Substitutions in a nanobody against a lipoyl-binding domain-containing protein

The target was a lipoyl-binding domain-containing protein, or possibly one domain of it: MVKEVVMPKLSSTMKEGRIVKWLKKEGEKVQAGEPIVEIEAEKVTTKVEAPVSGTLEKILAPEGSTIPPGQPIALIREE

The starting nanobody, numbered sequentially rather than by an antibody scheme: EVQLQASGGGLVQPGGSLRLSCAASGIVDAIKYVSWYRQAPGKQREVVATINSGGSTSYQDSVEGRFTISRDMAKNTVYLQMNSLKPEDTAVYFCNAIILRGGLLDYWGQGTQVTVSS

Predicted complex (target, then binder):
Amino acid sequence: MVKEVVMPKLSSTMKEGRIVKWLKKEGEKVQAGEPIVEIEAEKVTTKVEAPVSGTLEKILAPEGSTIPPGQPIALIREE
Amino acid sequence: EVQLQASGGGLVQPGGSLRLSCAASGIVDAIKYVSWYRQAPGKQREVVATINSGGSTSYQDSVEGRFTISRDMAKNTVYLQMNSLKPEDTAVYFCNAIILRGGLLDYWGQGTQVTVSS
């Protein structure tokens, strides 16, 4: 099962988020609830957590990219 | 099956330009994401740019404004136009295609060397 991780909508006024730093690398195992990427929106930095346990198979959105809410940023292969 | 052929690398002076090509064959209509990765000597491979089937793009901050990922649908080819090249862009570049049908299917082209040197 493959789960798309999307840029979250953190507020009603958020138009985009910036990928600050990936905290995990492609191929690393992740647990549900574990922080995987740090994002910045509206000058606030927050961490996005893995929605499922599995393997972070692909990073779609590189560090520094700007992504609208709801657009996929990574793929997790659920175990 | 998808097969990817990457080409267009070379030796270029700082400030120069190169255009990489990633030609796809096989079941190309199922491709959801195409990415360019690069791997510098002694470093891990990293994603540089991604284009999805709907045409949305994303770029690493170190290349944004200098690199452009694009797709020619008629030729089933994805390009990476690299302008204002810097020595830190020196790496082997790989294209990658993802299909999300019954799971994650991931396909890689062979690397093409880009060397930026005075």

Nothing here was measured; all structures and binding effects are computed predictions.

Step 1. The starting design received p.Ser58Asn + p.Ile98Leu. In the binder's CDR2, Ser58 had hydrogen-bonded to the backbone of target Leu60, and in its CDR3, Ile98 had rested against target Lys58. With both substitutions present, the binder's hold was predicted to loosen greatly, and they were dropped. No reliable bound arrangement emerged, so the contacts offered no explanation.

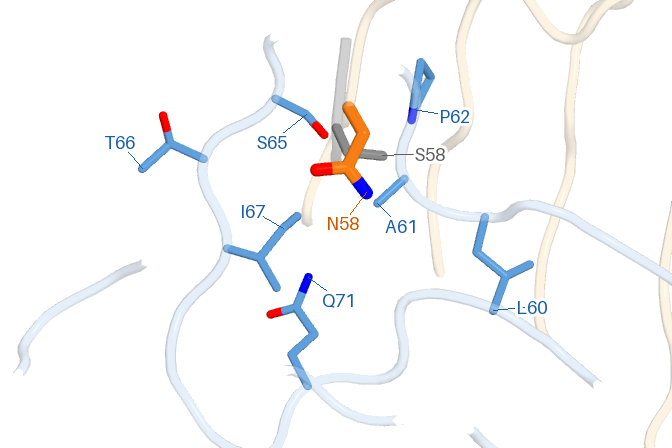
The p.Ser58Asn site, with the old side chain gray, the new one orange, and target residues including Leu60, Pro62 and Ile67 blue. Each close-up shows one of several predicted models, with close polar atoms joined by dashes; a bond that most other predictions lack is treated as absent in the text.

Step 2. The pair p.Ser58Pro + p.Tyr59Leu replaced the same serine and its CDR2 neighbour, which had brushed target residues Pro62 to Ser65. In the model this helped binding, and the variant became the best design so far. Binder Pro58 nestled against target Ala61, Pro62 and Ile67, and binder Ser56 gained a hydrogen bond to target Gln71. This nonpolar patch probably suited a compact ring better than a hydroxyl, although the leucine may also have contributed.

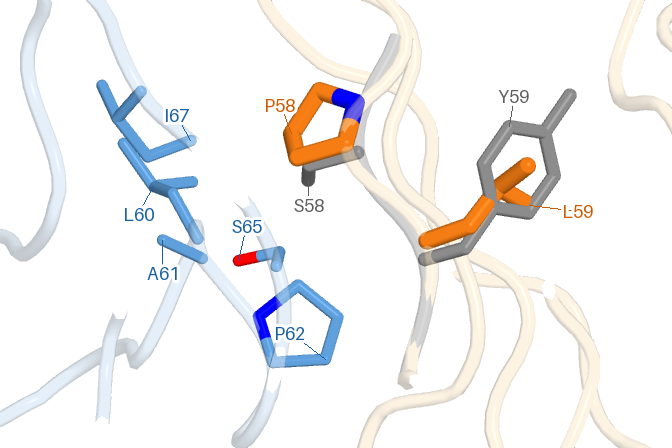
The substitutions p.Ser58Pro + p.Tyr59Leu beside target Leu60, Ala61, Pro62, Ser65 and Ile67.

Step 3. Next came p.Val28Thr + p.Asn52Ser + p.Asp106Asn, one in each CDR. Binder Val28 and Asn52 had made no lasting contact, whereas Asp106 had formed a salt bridge with target Lys58. The combination was predicted to strengthen binding and was carried forward. Binder Asn106 only grazed target Glu57, and binder Leu100 eased off target Val2, but the binder's Ser35 and Tyr37 now hydrogen-bonded to target Lys58. These neutral partners may have more than repaid the lost ion pair, though no one substitution could be credited.

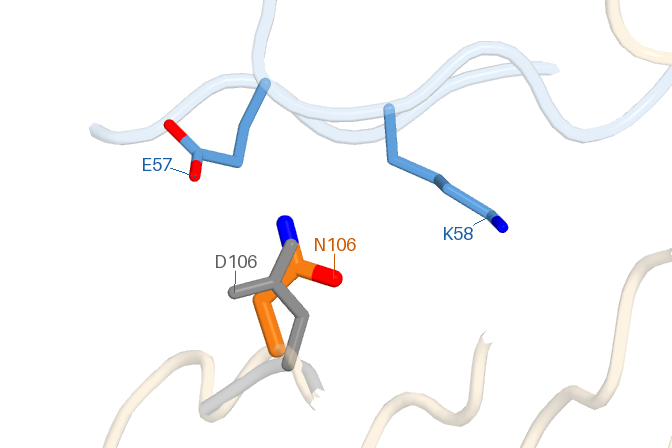
The p.Asp106Asn site with target Glu57 and Lys58.

Step 4. In p.Tyr33Met + p.Ser56His + p.Gly103Leu, the best-connected residue replaced was CDR1 Tyr33, which had hydrogen-bonded to target Glu4 and lain against target Leu60 and Leu75. Binder Ser56 and Gly103 had skimmed target Gln71 and Val2, respectively. For this variant, predicted binding deteriorated sharply, and it was set aside. The complex could not be modelled with confidence, leaving loss of the tyrosine a plausible but unproven cause.

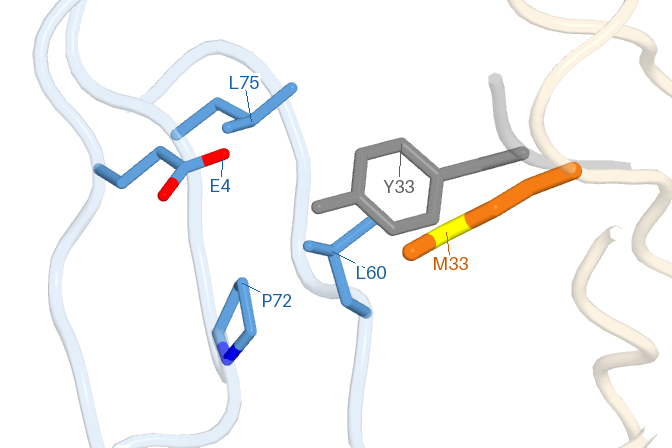
The p.Tyr33Met site among target Glu4, Leu60, Pro72 and Leu75.

Step 5. Both parts of p.Asn96Thr + p.Leu104Met lay in CDR3. Binder Asn96 had hydrogen-bonded to target Lys58, while binder Leu104 had sat against target Val2, Glu57 and Leu75, its backbone hydrogen-bonded to target Arg77. With this pair in place, the modelled grip slackened severely, and neither was kept. No dependable pose was found. Threonine may have been too short to reach the lysine, or methionine too flexible to replace leucine.

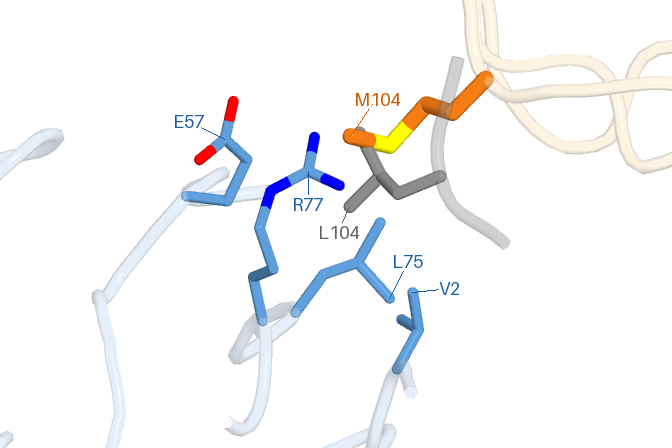
The p.Leu104Met substitution laid onto the earlier design's pose, near target Val2, Glu57, Leu75 and Arg77.

Step 6. The set p.Thr50Ala + p.Leu100Lys + p.Leu104Tyr changed that leucine again, along with CDR2 Thr50, which had pressed on target Leu60 and hydrogen-bonded to its backbone, and CDR3 Leu100, which had lightly touched target Val2, Glu4 and Leu75. It greatly hindered computed binding and was discarded. The binder's placement was uncertain, but alanine has no hydroxyl, and the two new CDR3 side chains may have fitted poorly around target Leu75.

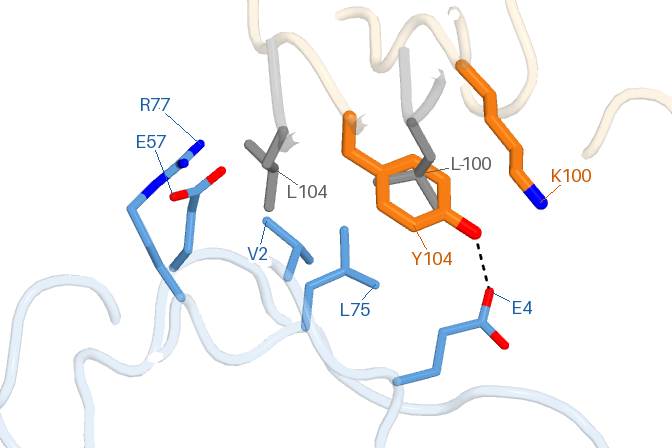
The substitutions p.Leu104Tyr + p.Leu100Lys with target Val2, Glu4, Glu57, Leu75 and Arg77.

Step 7. With p.Tyr33Phe + p.Thr50Met, the binder gave up the hydroxyls that had bonded to target Glu4 and the target Leu60 backbone. The pair was predicted to weaken binding and was not retained. Both new residues still met target Leu60, and the phenylalanine touched target Pro72 instead of Leu75. Both hydrogen bonds were gone, as were those from binder Ser35 to target Lys58 and binder Leu104 to target Arg77. Nonpolar contact alone apparently could not replace these polar anchors.

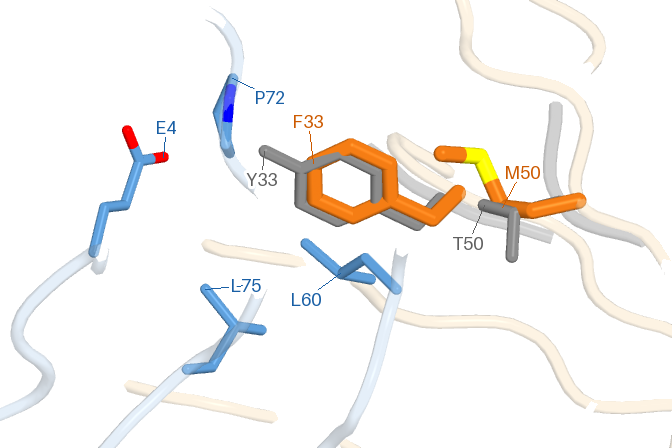
The substitutions p.Tyr33Phe + p.Thr50Met beside target Glu4, Leu60, Pro72 and Leu75.

Step 8. The pair p.Pro58Val + p.Leu59Tyr exchanged the proline lying on target Pro62 and Ile67, and restored tyrosine where leucine had skirted the target's Pro62 to Ser65 stretch. Expected binding deteriorated steeply, so the best design so far stood. Binder Val58 kept both of the proline's contacts, but binder Val47 lost its packing with target Ile59, and binder Thr50 with target Leu60. Proline's constrained backbone may therefore have helped seat the surrounding surface, though the tyrosine's part was not separable.

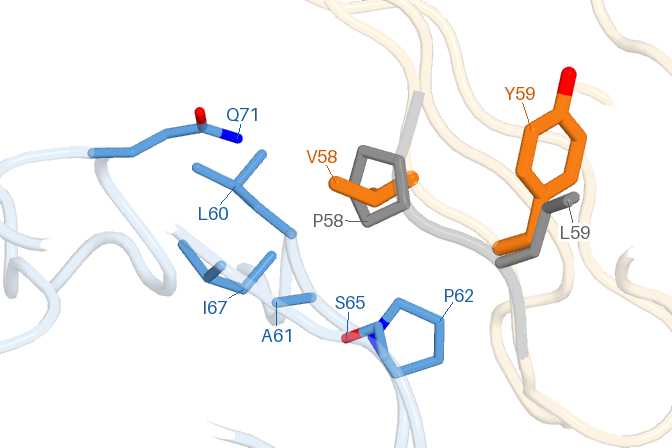
The substitutions p.Pro58Val + p.Leu59Tyr near target Leu60, Pro62, Ser65 and Ile67.

Step 9. In p.Ser35Asp + p.Leu104His, the CDR1 serine bonded to target Lys58 became an acid, and the leucine against target Val2, Glu57 and Leu75 became a polar ring. Given both, the binder's hold was predicted to loosen drastically, and the variant was abandoned. There was no trustworthy pose to inspect. Burying a carboxylate or losing the leucine's fit may have outweighed any attraction to the lysine.

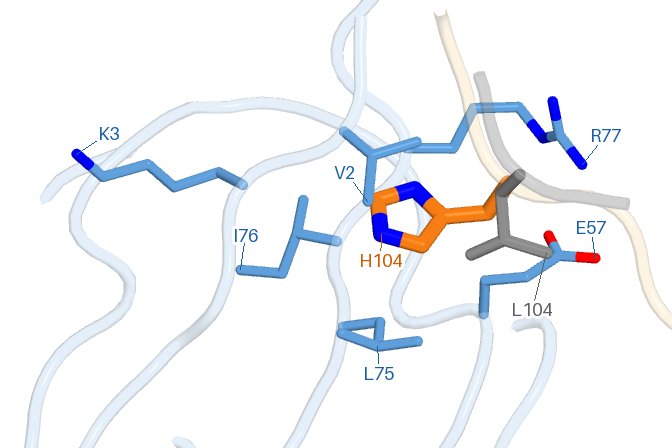
The p.Leu104His substitution superposed on the earlier design's pose, with target Val2, Glu57, Leu75 and Arg77.

Step 10. The pair p.Tyr33His + p.Thr50Pro revisited the two binder residues that shared target Leu60 and bonded to its backbone and to target Glu4. This strongly hindered modelled binding and went no further. No convincing complex resulted. Histidine has a shorter reach than tyrosine, and proline, which lacks both a hydroxyl and a backbone NH, may have distorted the binder's strand.

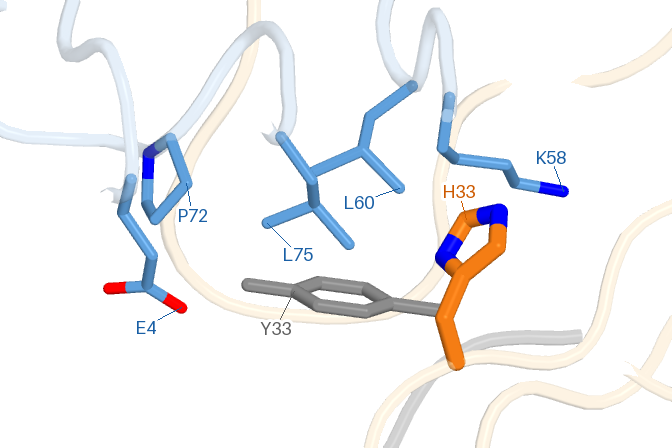
The p.Tyr33His substitution laid onto the earlier design's pose, near target Glu4, Leu60 and Leu75.

Step 11. In CDR3, p.Ile98Leu + p.Gly103Asp replaced the isoleucine on target Lys58 and the glycine just touching target Val2. Binding was predicted to weaken greatly, and both were rejected. The leucine still met the lysine, binder Asn106 gained a hydrogen bond to it, and binder Asp103 formed a salt bridge with target Arg77. However, binder Tyr33 lost target Glu4 and Leu75, and binder Ser35 lost target Lys58. The new polar contacts seemed to come at the expense of more valuable ones.

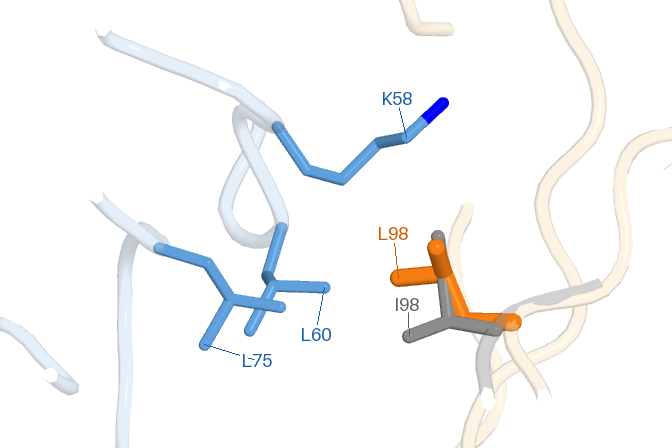
The p.Ile98Leu site with target Lys58, Leu60 and Leu75.

Step 12. The pair p.Pro58His + p.Leu100Phe put aromatic rings where proline had met target Pro62 and Ile67 and leucine had grazed target Val2, Glu4 and Leu75. For this variant, computed binding deteriorated badly, and it was dropped. Its position on the target was unresolved, so crowding by either ring was only a guess.

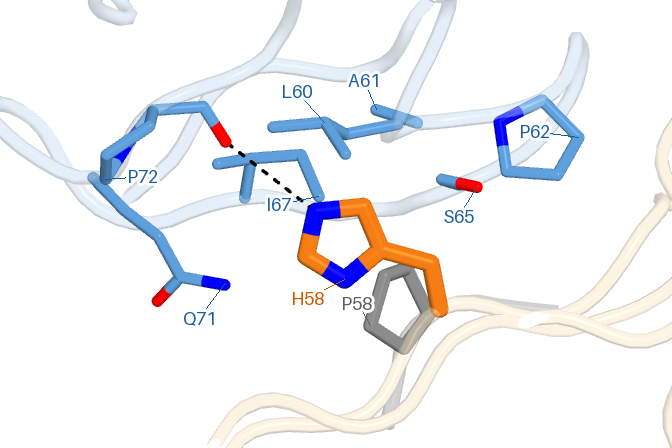
The p.Pro58His site near target Ala61, Pro62, Ile67 and Gln71.

Step 13. The set p.Tyr33Ala + p.Asn96Asp + p.Leu104Ile altered the tyrosine spanning target Glu4, Leu60 and Leu75, the asparagine bonded to target Lys58, and the leucine beside target Val2. With all three, the predicted hold was far looser, and none was kept. Binder Asp96 made a salt bridge with the lysine, and binder Ile104 preserved the leucine's packing but not its backbone bond to target Arg77. Binder Ala33 scarcely reached target Leu60, which also lost its packing with binder Thr50. Uncovering that leucine probably cost more than the ion pair returned.

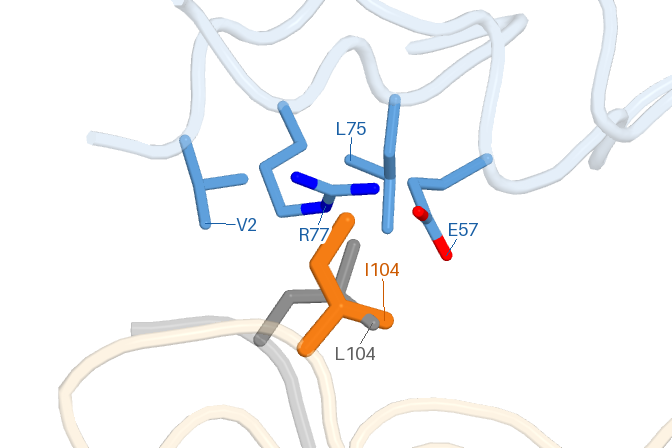
The p.Leu104Ile site among target Val2, Glu57, Leu75 and Arg77.

Step 14. The pair p.Leu100Tyr + p.Asn106Leu changed two peripheral CDR3 residues, the first in glancing contact with target Val2, Glu4 and Leu75, the second with target Glu57. It severely hindered predicted binding and was set aside. No reliable pose emerged, and such faint original contacts did not explain the loss.

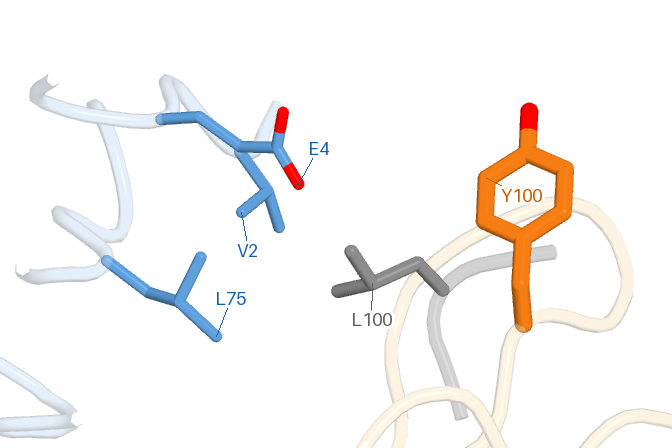
The p.Leu100Tyr substitution overlaid on the earlier design's pose, beside target Val2, Glu4 and Leu75.

Step 15. With p.Thr50Tyr + p.Gly103Met, larger residues replaced the threonine on target Leu60 and the glycine near target Val2. Binding was predicted to weaken substantially, leaving the best design so far unchanged. Binder Tyr50 lay on target Leu60 and Ala61 and hydrogen-bonded to target Gln71 and the Pro72 backbone, while the methionine hardly engaged. Despite some added packing elsewhere, binder Ser35, Gln44 and Val47 lost contacts with target Lys58, Lys25 and Ile59, respectively. The bulky ring may have tilted the binder off its seat.

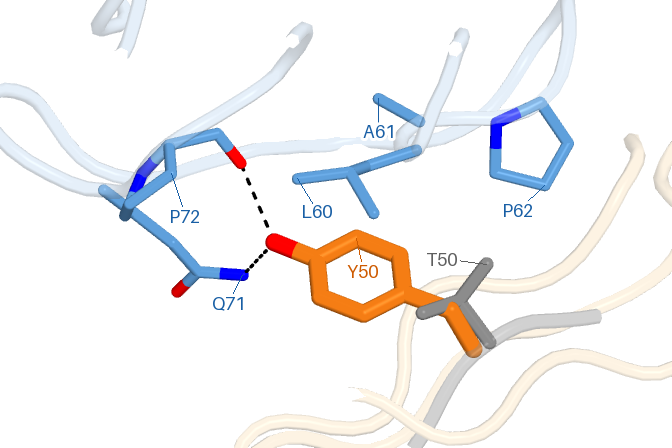
The p.Thr50Tyr site with target Leu60, Ala61, Pro62, Gln71 and Pro72.

Step 16. The pair p.Val34Thr + p.Ser56Phe changed a CDR1 valine with no persistent target contact and the CDR2 serine at the edge of target Gln71. For this variant, predicted binding improved, and both were kept. Binder Phe56 lay across target Ile67, Pro68 and Gln71, while binder Thr34 stayed out of contact. The ring probably extended the nonpolar contact made by binder Pro58, although an indirect effect of the threonine could not be excluded.

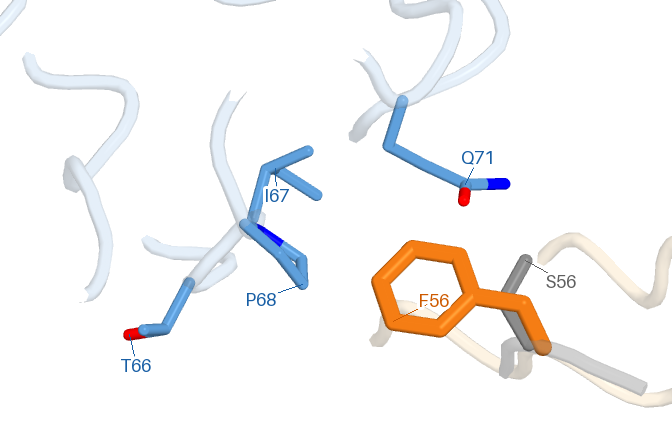
The p.Ser56Phe site beside target Thr66, Ile67, Pro68 and Gln71.

The overall best design combined steps 2, 3 and 16, carrying p.Val28Thr + p.Val34Thr + p.Asn52Ser + p.Ser56Phe + p.Ser58Pro + p.Tyr59Leu + p.Asp106Asn. Its interface was confidently modelled, and it was predicted to bind far better than the start.

Its sequence was: EVQLQASGGGLVQPGGSLRLSCAASGITDAIKYTSWYRQAPGKQREVVATISSGGFTPLQDSVEGRFTISRDMAKNTVYLQMNSLKPEDTAVYFCNAIILRGGLLNYWGQGTQVTVSS

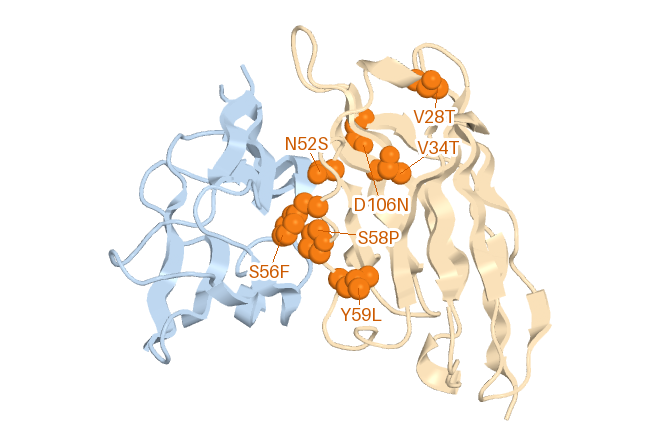
The whole final complex, with the target pale blue, the binder pale orange and side chains differing from the start as orange spheres.

The predictions favored nonpolar rings in CDR2: proline at binder position 58 against target Ala61, Pro62 and Ile67, and phenylalanine at 56 over target Ile67, Pro68 and Gln71. Around target Leu60 they favored binder Tyr33 and Thr50, each combining packing with a hydrogen bond. Target Lys58 was best served by neutral hydrogen bonds from binder Ser35, Tyr37 and Asn96, with Ile98 alongside, and target Val2 and Leu75 by binder Leu104. The framework contributed too, though it was never varied: binder Tyr37 and Gln44 bonded to target Glu26 and Lys25, and binder Val47, Gln60 and Asp61 lined the target between Ile59 and Gly64.

Because substitutions always came in groups, these preferences remained inferences. Still, every variant that replaced binder Tyr33, Thr50, Asn96, Ile98, Leu100, Gly103 or Leu104 was predicted to bind less well, as was every one that added an acid near target Lys58 or Arg77. The predictions favored extending nonpolar contact around target Ile67, while avoiding bulk or charge that displaced the existing hydrogen bonds.